The target is a Streptomyces protein containing a histidine kinase/HSP90-like ATPase domain. Its site comprises an exposed β-strand and the neighbouring helices and loops.

The target sequence is: MDSRTTGVRQGAPPRGTGPAQFTVRLSSTPRGARLARLSATRWLDEHGVPFRGAASRTAAVVVAELASNAVRHCGGIGRDFRLRLVLGVGPAAGGTLRVEVTDARADKRLPPGLPRSSGRGLVLVNALAERWGVRVNDAVTKTVWAQLRLPAGSVAVRGGRERG

The starting design, an 84-residue minibinder, is: MSIKELELEGLKDPKGNEINVIFKIKDAIVVVIIQYKNGKEYRFVIRFKSEEDITLEKKIEELAKYFKKFGIEVDEPFKNLFLN

The predicted pose of the binder on its target:
């Protein structure tokens, strides 16, 4: 795993040729987790998923839970986490939202078999996402991701342009 | 009946082979699929008494039992899944 490539590289598609994407790097602290949620809801609103909609509220919960998971894993070692959102617009103004949080795998200071009760946040991710998982990127990082279905009518259509 | 999925990607078995693990969950039944890069798959089914018994920890425990049955020890990435 000797990739020098970050999750956001040259080749990000121009607007209108692929799904909209958002990436931000935040501190592994409670403040950083709060900023992740706020940044996500703002970005979603700018891209047609309104603040007040059920889709935005569900996304906010998932982002908050994944960010809090990263804080629990990395908070004692002072590392950042990266939030990435990918919004794909589908038929009938529905679509998908993929939420990814990448953090360090270094938890050598935690005892083996950390008690289950400390990980309650992923229960909500499991309930809200149709698909979710963990990708081990290399020896030092992993990505926890969730894919949300956005019901028909969740994404506002701009100016009658095709956003298929 | 919706099917929920949990996917673990880029993991390695104890021999160093890259694998993906997919849990497909419907009601109280979990199908576990272990996929190797060469296209080989292993599957097994876990039947729980109820949906509330299906936790992330229990899924990982069953996977570990499966690997142990074949002489494969669970490595650090699987152990760390308790933190998710």
């Amino acid at each position: 795993m000797d990739s020098r490539t970050t999750g956001v590289r040259q080749g990000a598609p121009p607007r209108g040729t692929g799904p909209a994407q958002f990436t931000v790097r935040l501190s592994s602290t409670p403040r950083g987790a709060r900023l992740a949620r706020l940044s996500a809801t703002r970005w979603l609103d700018e891209h047609g998923v309104p603040f007040r909609g059920a889709a935005s509220r569900t996304a906010a919960v998932v982002v908050a839970e994944l960010a809090s998971n990263a804080v629990r894993h990395c908070g004692g070692i002072g590392r950042d986490f990266r939030l990435r959102l990918v919004l794909g617009v589908g038929p009938a103004a529905g679509g998908t939202l993929r939420v990814e949080v990448t953090d360090a795998r270094a938890d050598k200071r935690l005892p083996p078999g950390l008690p289950r009760s400390s990980g309650r946040g992923l229960v909500l991710v499991n309930a809200l996402a149709e698909r979710w998982g963990v990708r081990v990127n290399d020896a030092v990082t992993k990505t926890v991701w969730a894919q949300l279905r956005l019901p028909a009518g969740s994404v506002a259509v701009r100016g009658g342009r095709e956003r298929g | 009946m919706s099917i929920k999925e949990l996917e673990l990607e880029g993991l390695k078995d104890p021999k160093g082979n890259e694998i993906n693990v997919i849990f497909k969950i419907k009601d109280a039944i979990v199908v576990v699929i272990i996929q190797y890069k060469n296209g080989k798959e292993y599957r097994f089914v876990i039947r729980f008494k109820s949906e509330e018994d299906i936790t992330l920890e229990k899924k990982i425990e069953e996977l570990a039992k499966y690997f142990k049955k074949f002489g494969i020890e669970v490595d650090e990435p699987f152990k760390n899944l308790f933190l998710n």

The binder's first strand pairs with target residues Glu130 to Val136 through the backbones of binder Glu5, Glu7 and Glu9, while binder leucines cover target Trp132, Val134 and Val136. All structures and changes in binding described here are predicted rather than measured. Each trial alters the best binder so far, called the parent, and is compared with it.

For p.Leu8Tyr, the model expects binding to hold. Either side chain at this strand position rests against target Val134. The pose shifts and binder Leu81 loses that same valine, so the larger ring brings no evident advantage, and the parent is kept.

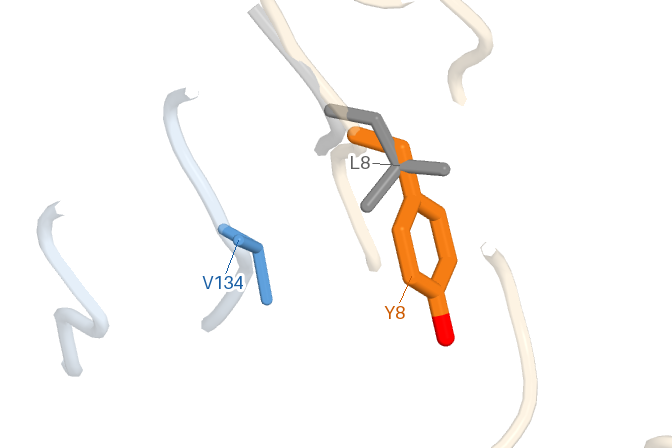
The p.Leu8Tyr change beside target Val134, with the old side chain in gray, the new in orange and the target in blue. In every panel, a dashed line is a polar contact in that particular model; a bond that most other predictions lack is treated as absent in the text.

The change p.Leu11Tyr, in the second strand, has a neutral predicted influence on binding. Tyrosine preserves the contact with target Val136, and binder Leu56 gains one with target Val123, but the change is not retained.

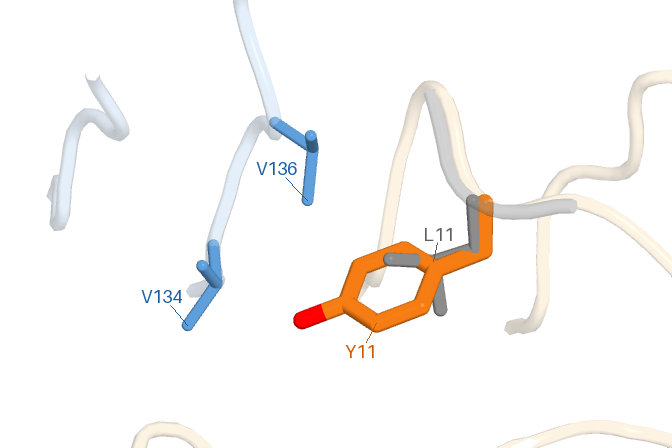
The p.Leu11Tyr change with target Val134 and Val136.

When introduced together, p.Leu6Ile/p.Glu9Asp/p.Asn80Glu have essentially no computed effect on binding. The two conservative strand changes maintain their contacts, including those with target Trp132 and Arg135. Binder Glu80, in the second helix, reaches target His73, while binder Lys4 loses a hydrogen bond to target Ala127. The parent stands.

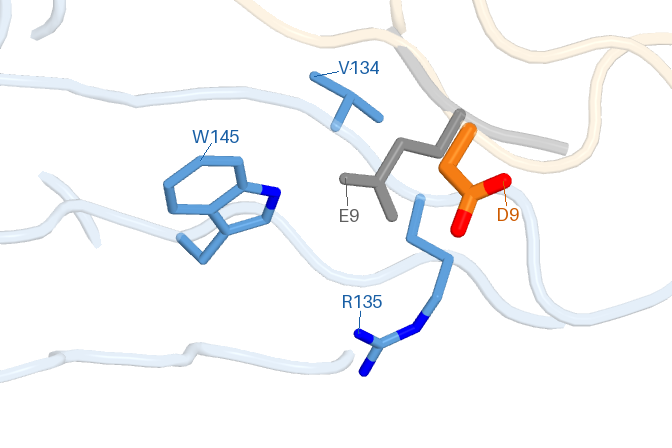
The p.Glu9Asp change with target Val134, Arg135 and Trp145.

For p.Ile3Leu/p.Leu6Glu/p.Glu9Gln, binding is expected to fall, and the set is discarded. The binder cannot be placed reliably, so its new contacts are unknown. Putting a charge where binder Leu6 lies against target Trp132 is a plausible cause, although the trial does not isolate it.

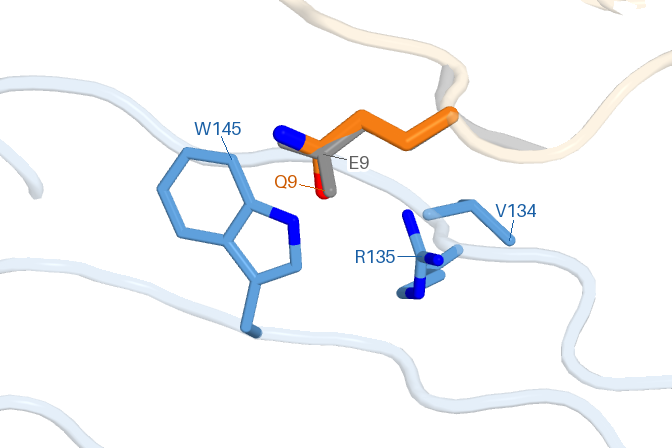
The p.Glu9Gln change with target Val134, Arg135 and Trp145.

The pair p.Ile33Val/p.Asn84Asp is modelled as neutral for binding and is not adopted. Binder position 33, in the fourth strand, makes no lasting target contact in either form, and the C-terminal residue gives up only glancing contacts with target Asn69, His73 and Gly119.

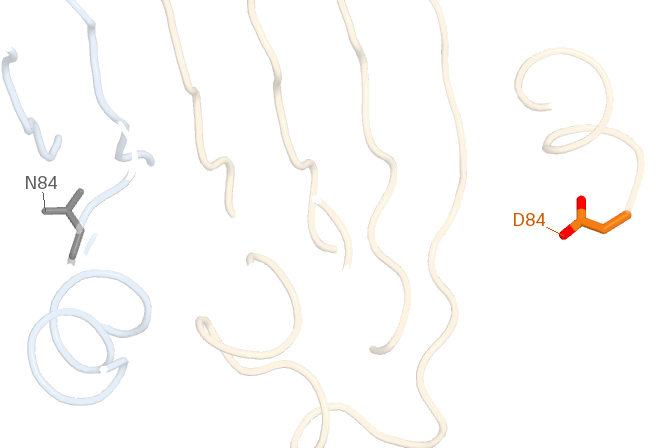
The p.Asn84Asp change, with the parent superposed on the new pose and no target residue close enough to draw.

Introducing p.Glu7Ile improves predicted binding, and this design becomes the parent. The salt bridge to target Arg131 disappears, while the backbone hydrogen bonds to target Trp132 and Val134 and the packing against target Trp145 persist. A β-branched, nonpolar side chain probably suits both the strand and the adjacent indole better than glutamate does.

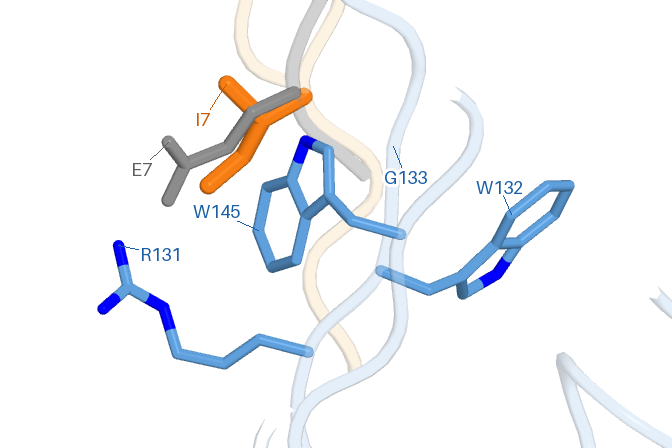
The p.Glu7Ile change with target Arg131, Trp132, Gly133 and Trp145.

With p.Glu9Asp/p.Asn84Asp, the model expects binding to fall, so the parent is kept. In a shifted pose, binder Asp9 forms a salt bridge with target Arg135 but lacks the glutamate's hydrogen bond to target Trp145, and binder Asp84 only grazes the target. Both changes appear in earlier neutral trials, so the cost may depend on their combination or on this parent.

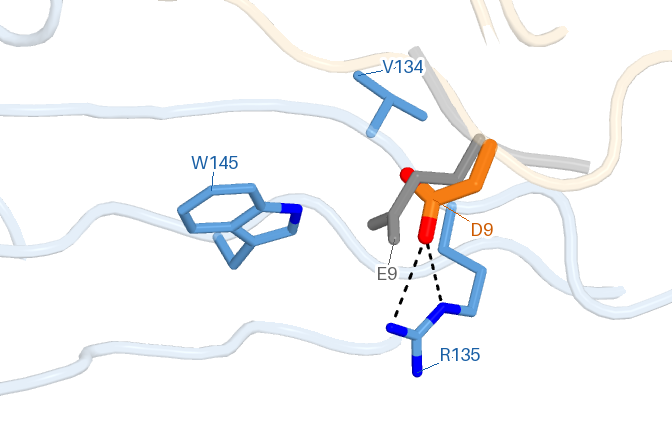
The p.Glu9Asp change beside target Val134, Arg135 and Trp145.

Within the second helix, p.Asp75Phe/p.Asn80Tyr has a neutral influence on computed binding. As the pose adjusts, marginal contacts give way to packing of binder Phe75 against target Arg105 and binder Tyr80 against target His73. Added contact alone is apparently insufficient, and neither change is carried forward.

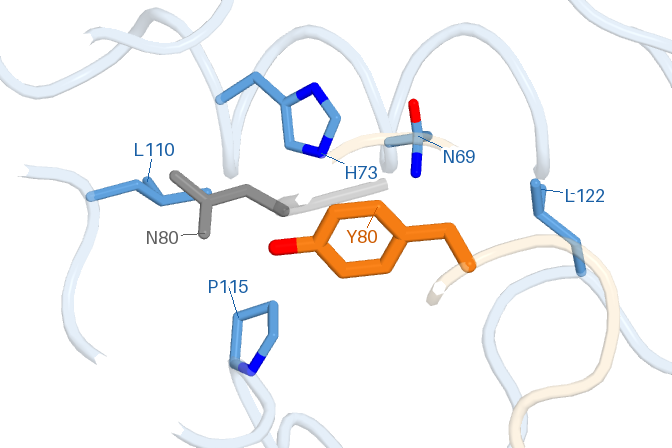
The p.Asn80Tyr change with target Asn69, His73 and Leu122, the parent superposed on the new pose.

When introduced into the same helix, p.Phe82Ile improves modelled binding and is retained. The phenylalanine lies against target Trp132 and Val134, whereas the isoleucine has no stable target contact. The contacts do not explain the gain, though a smaller residue may let the binder settle differently, consistent with the shift in pose.

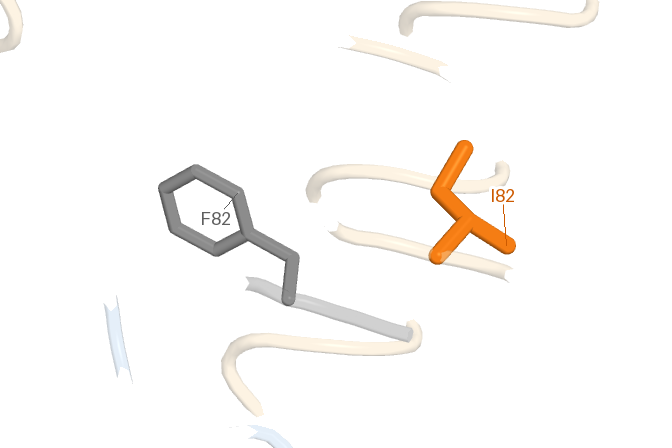
The p.Phe82Ile change, with the parent superposed on the new pose and no target residue in range.

For p.Glu76Asp, predicted binding falls, and the parent stands. Neither acid at this helical position engages the target steadily. The pose moves and binder Leu81 actually gains contacts with target Leu122, Val134 and Val144, leaving the loss unexplained.

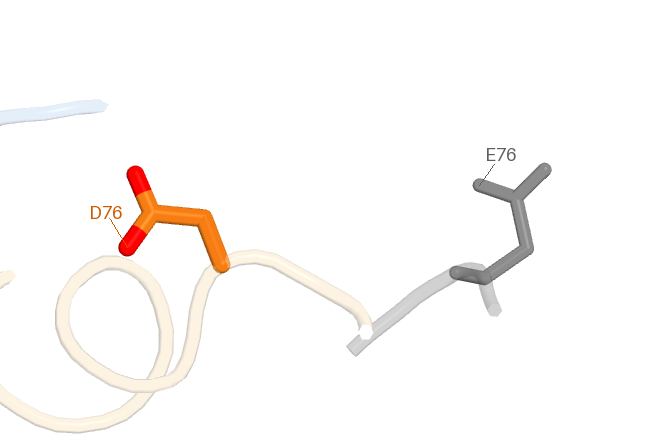
The p.Glu76Asp change, with the parent superposed on the new pose and no target residue in range.

The set p.Ile3Ser/p.Ile33Leu/p.Pro77Glu is predicted to favor binding and becomes the parent. Unlike the proline, binder Glu77 engages a target loop, forming a salt bridge with Arg105 and a hydrogen bond to the Ala106 backbone. In the new pose, the second helix also gains hydrogen bonds to target Asn69 and His73, and binder Phe78 meets target Val134. Binder positions 3 and 33 still make little or no contact, which points to Glu77 without isolating its contribution.

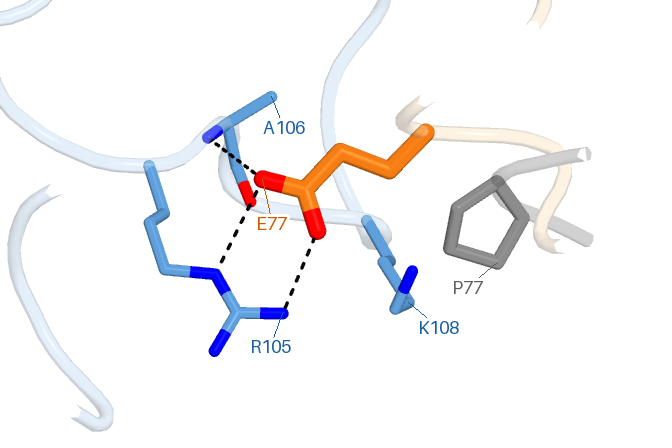
The p.Pro77Glu change with target Arg105, Ala106 and Lys108, the parent superposed on the new pose.

In this parent, p.Leu8Val greatly impairs predicted binding and is rejected. Both side chains merely brush target Val134, but the pose shifts, separating binder Lys59, Glu77 and Phe78 from target Asn126, Ala106 and Val134, respectively. The cost therefore seems indirect, arising from the placement of the helices.

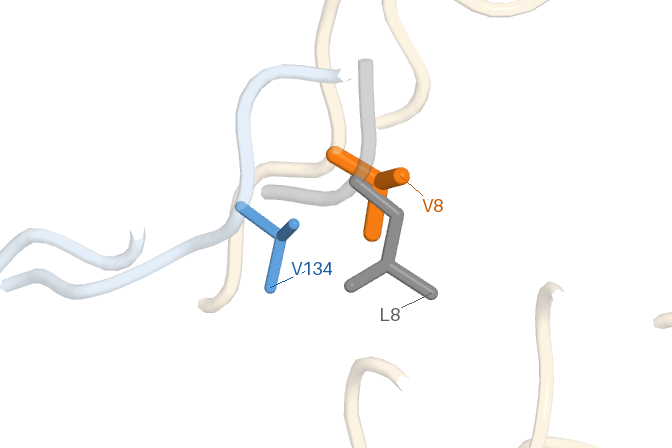
The p.Leu8Val change with target Val134.

For p.Phe23Met/p.Glu76Asp, the model expects binding to rise, and both changes are carried forward. Neither position has a lasting target contact before or after. Binder Ser3 gains hydrogen bonds to the backbone of target Asn126 and Ala129, while binder Glu5 loses one to target Glu130. Since p.Glu76Asp alone is unfavorable in an earlier parent, repacking around Met23 in the binder's third strand is a possible, unproven explanation.

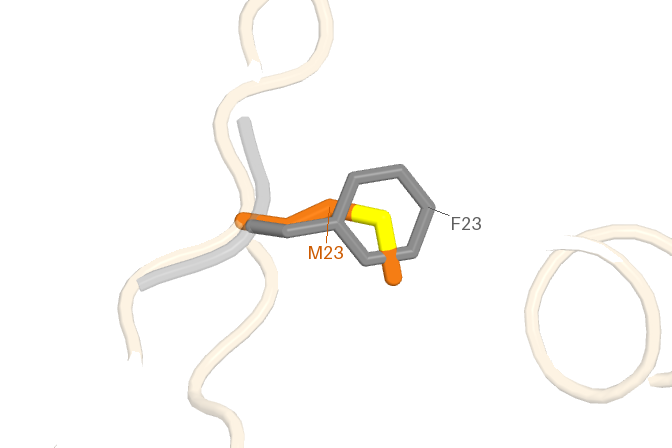
The p.Phe23Met change, with no target residue close enough to draw.

Tried again in this background, p.Leu8Val favors computed binding and is retained. Valine loosens the leucine's contact with target Val134, but this time the pose holds, and binder Asn80 adds a backbone hydrogen bond to target His73. The effect of shortening this side chain appears to depend on the surrounding binder residues.

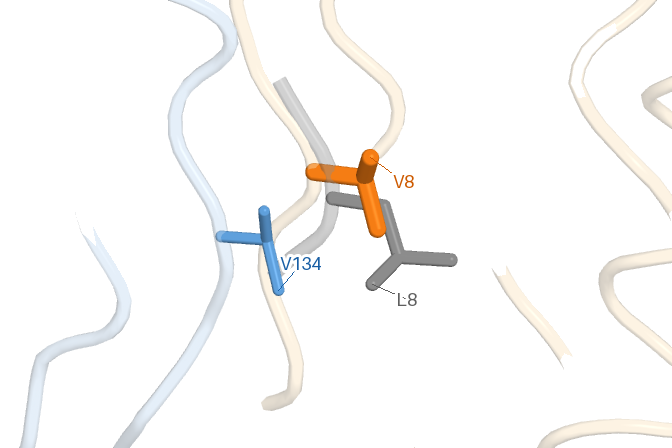
The p.Leu8Val change beside target Val134.

When introduced together, p.Leu6Ile/p.Leu56Met/p.Asn84Gln severely impair predicted binding, and the parent is kept. Binder Ile6 still meets target Trp132. In the first helix, however, binder Met56 loses the leucine's packing against target Leu122, Val123, Asn126 and Trp132, and binder position 84 loses its backbone hydrogen bond to target Arg72. The pose shifts and N-terminal backbone pairing is disrupted, so several losses may contribute.

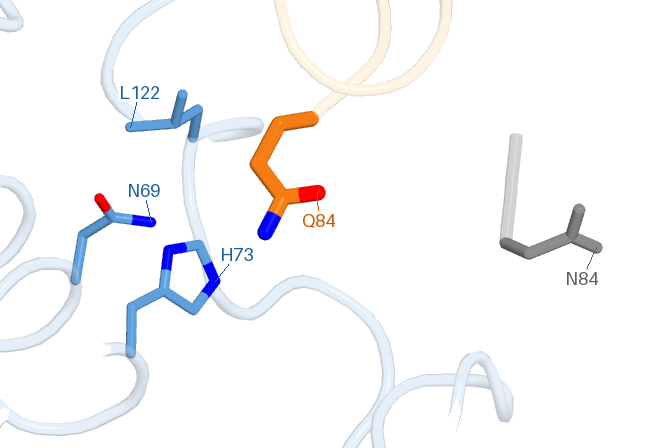
The p.Asn84Gln change with target Asn69, His73 and Leu122, the parent superposed on the new pose.

For p.Glu5Gly/p.Leu56Phe/p.Asn80Ser, binding is expected to fall steeply, and the set is discarded. Binder Gly5 keeps its backbone bond to target Trp132 but cannot form the salt bridge with target Arg131. In the shifted pose, binder Phe56 leaves the leucine's patch, and binder Ser80 lacks the asparagine's hydrogen bonds to target His73. This trial and the preceding one suggest that the patch suits leucine's shape, although neither tests it alone.

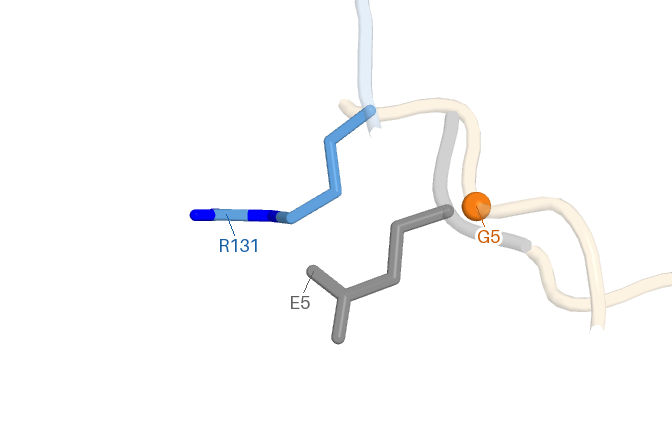
The p.Glu5Gly change with target Arg131.

The best design overall carries p.Ile3Ser/p.Glu7Ile/p.Leu8Val/p.Phe23Met/p.Ile33Leu/p.Glu76Asp/p.Pro77Glu/p.Phe82Ile. It is predicted to bind far better than the starting design, with a confidently modelled interface.

Its sequence is: MSSKELIVEGLKDPKGNEINVIMKIKDAIVVVLIQYKNGKEYRFVIRFKSEEDITLEKKIEELAKYFKKFGIEVDDEFKNLILN

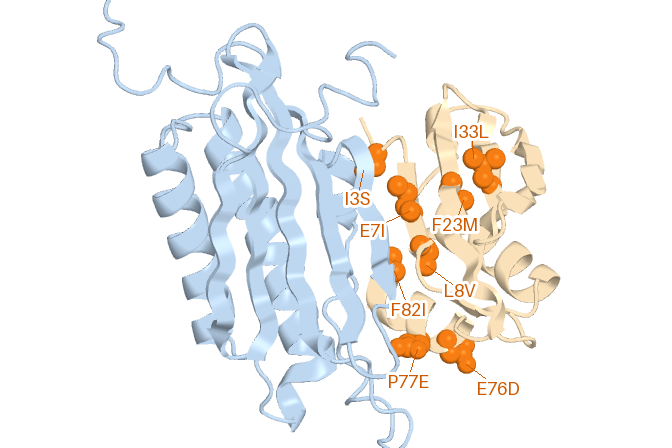
The whole complex, with the target in pale blue, the binder in pale orange and side chains that differ from the start as orange spheres.

Against this target, the predictions favor a binder strand that pairs along target Glu130 to Val136. Its side chains match their neighbours: binder Glu5 supplies an acid for target Arg131, aliphatic binder residues at positions 6 and 7 cover target Trp132 and Trp145, and binder Glu9 lies along target Arg135. The helices extend the interface, with binder Leu56 on the largely nonpolar patch around target Leu122 and Trp132, and binder Leu81 against target Val134 and Val144. Isoleucine is preferred to phenylalanine at binder position 82, where it ultimately meets target Trp132. Polar contacts join binder Lys59, Glu77 and Asn80 to target Asn126, Arg105 and His73, respectively.

The predictions disfavor combinations that put a charge at binder position 6 or replace binder Leu56, and show no benefit from the aromatic residues tried at binder positions 8, 11, 75 and 80. They also caution against transferring results between backgrounds, since valine at binder position 8 and aspartate at position 76 are each costly in one parent yet belong to the best design.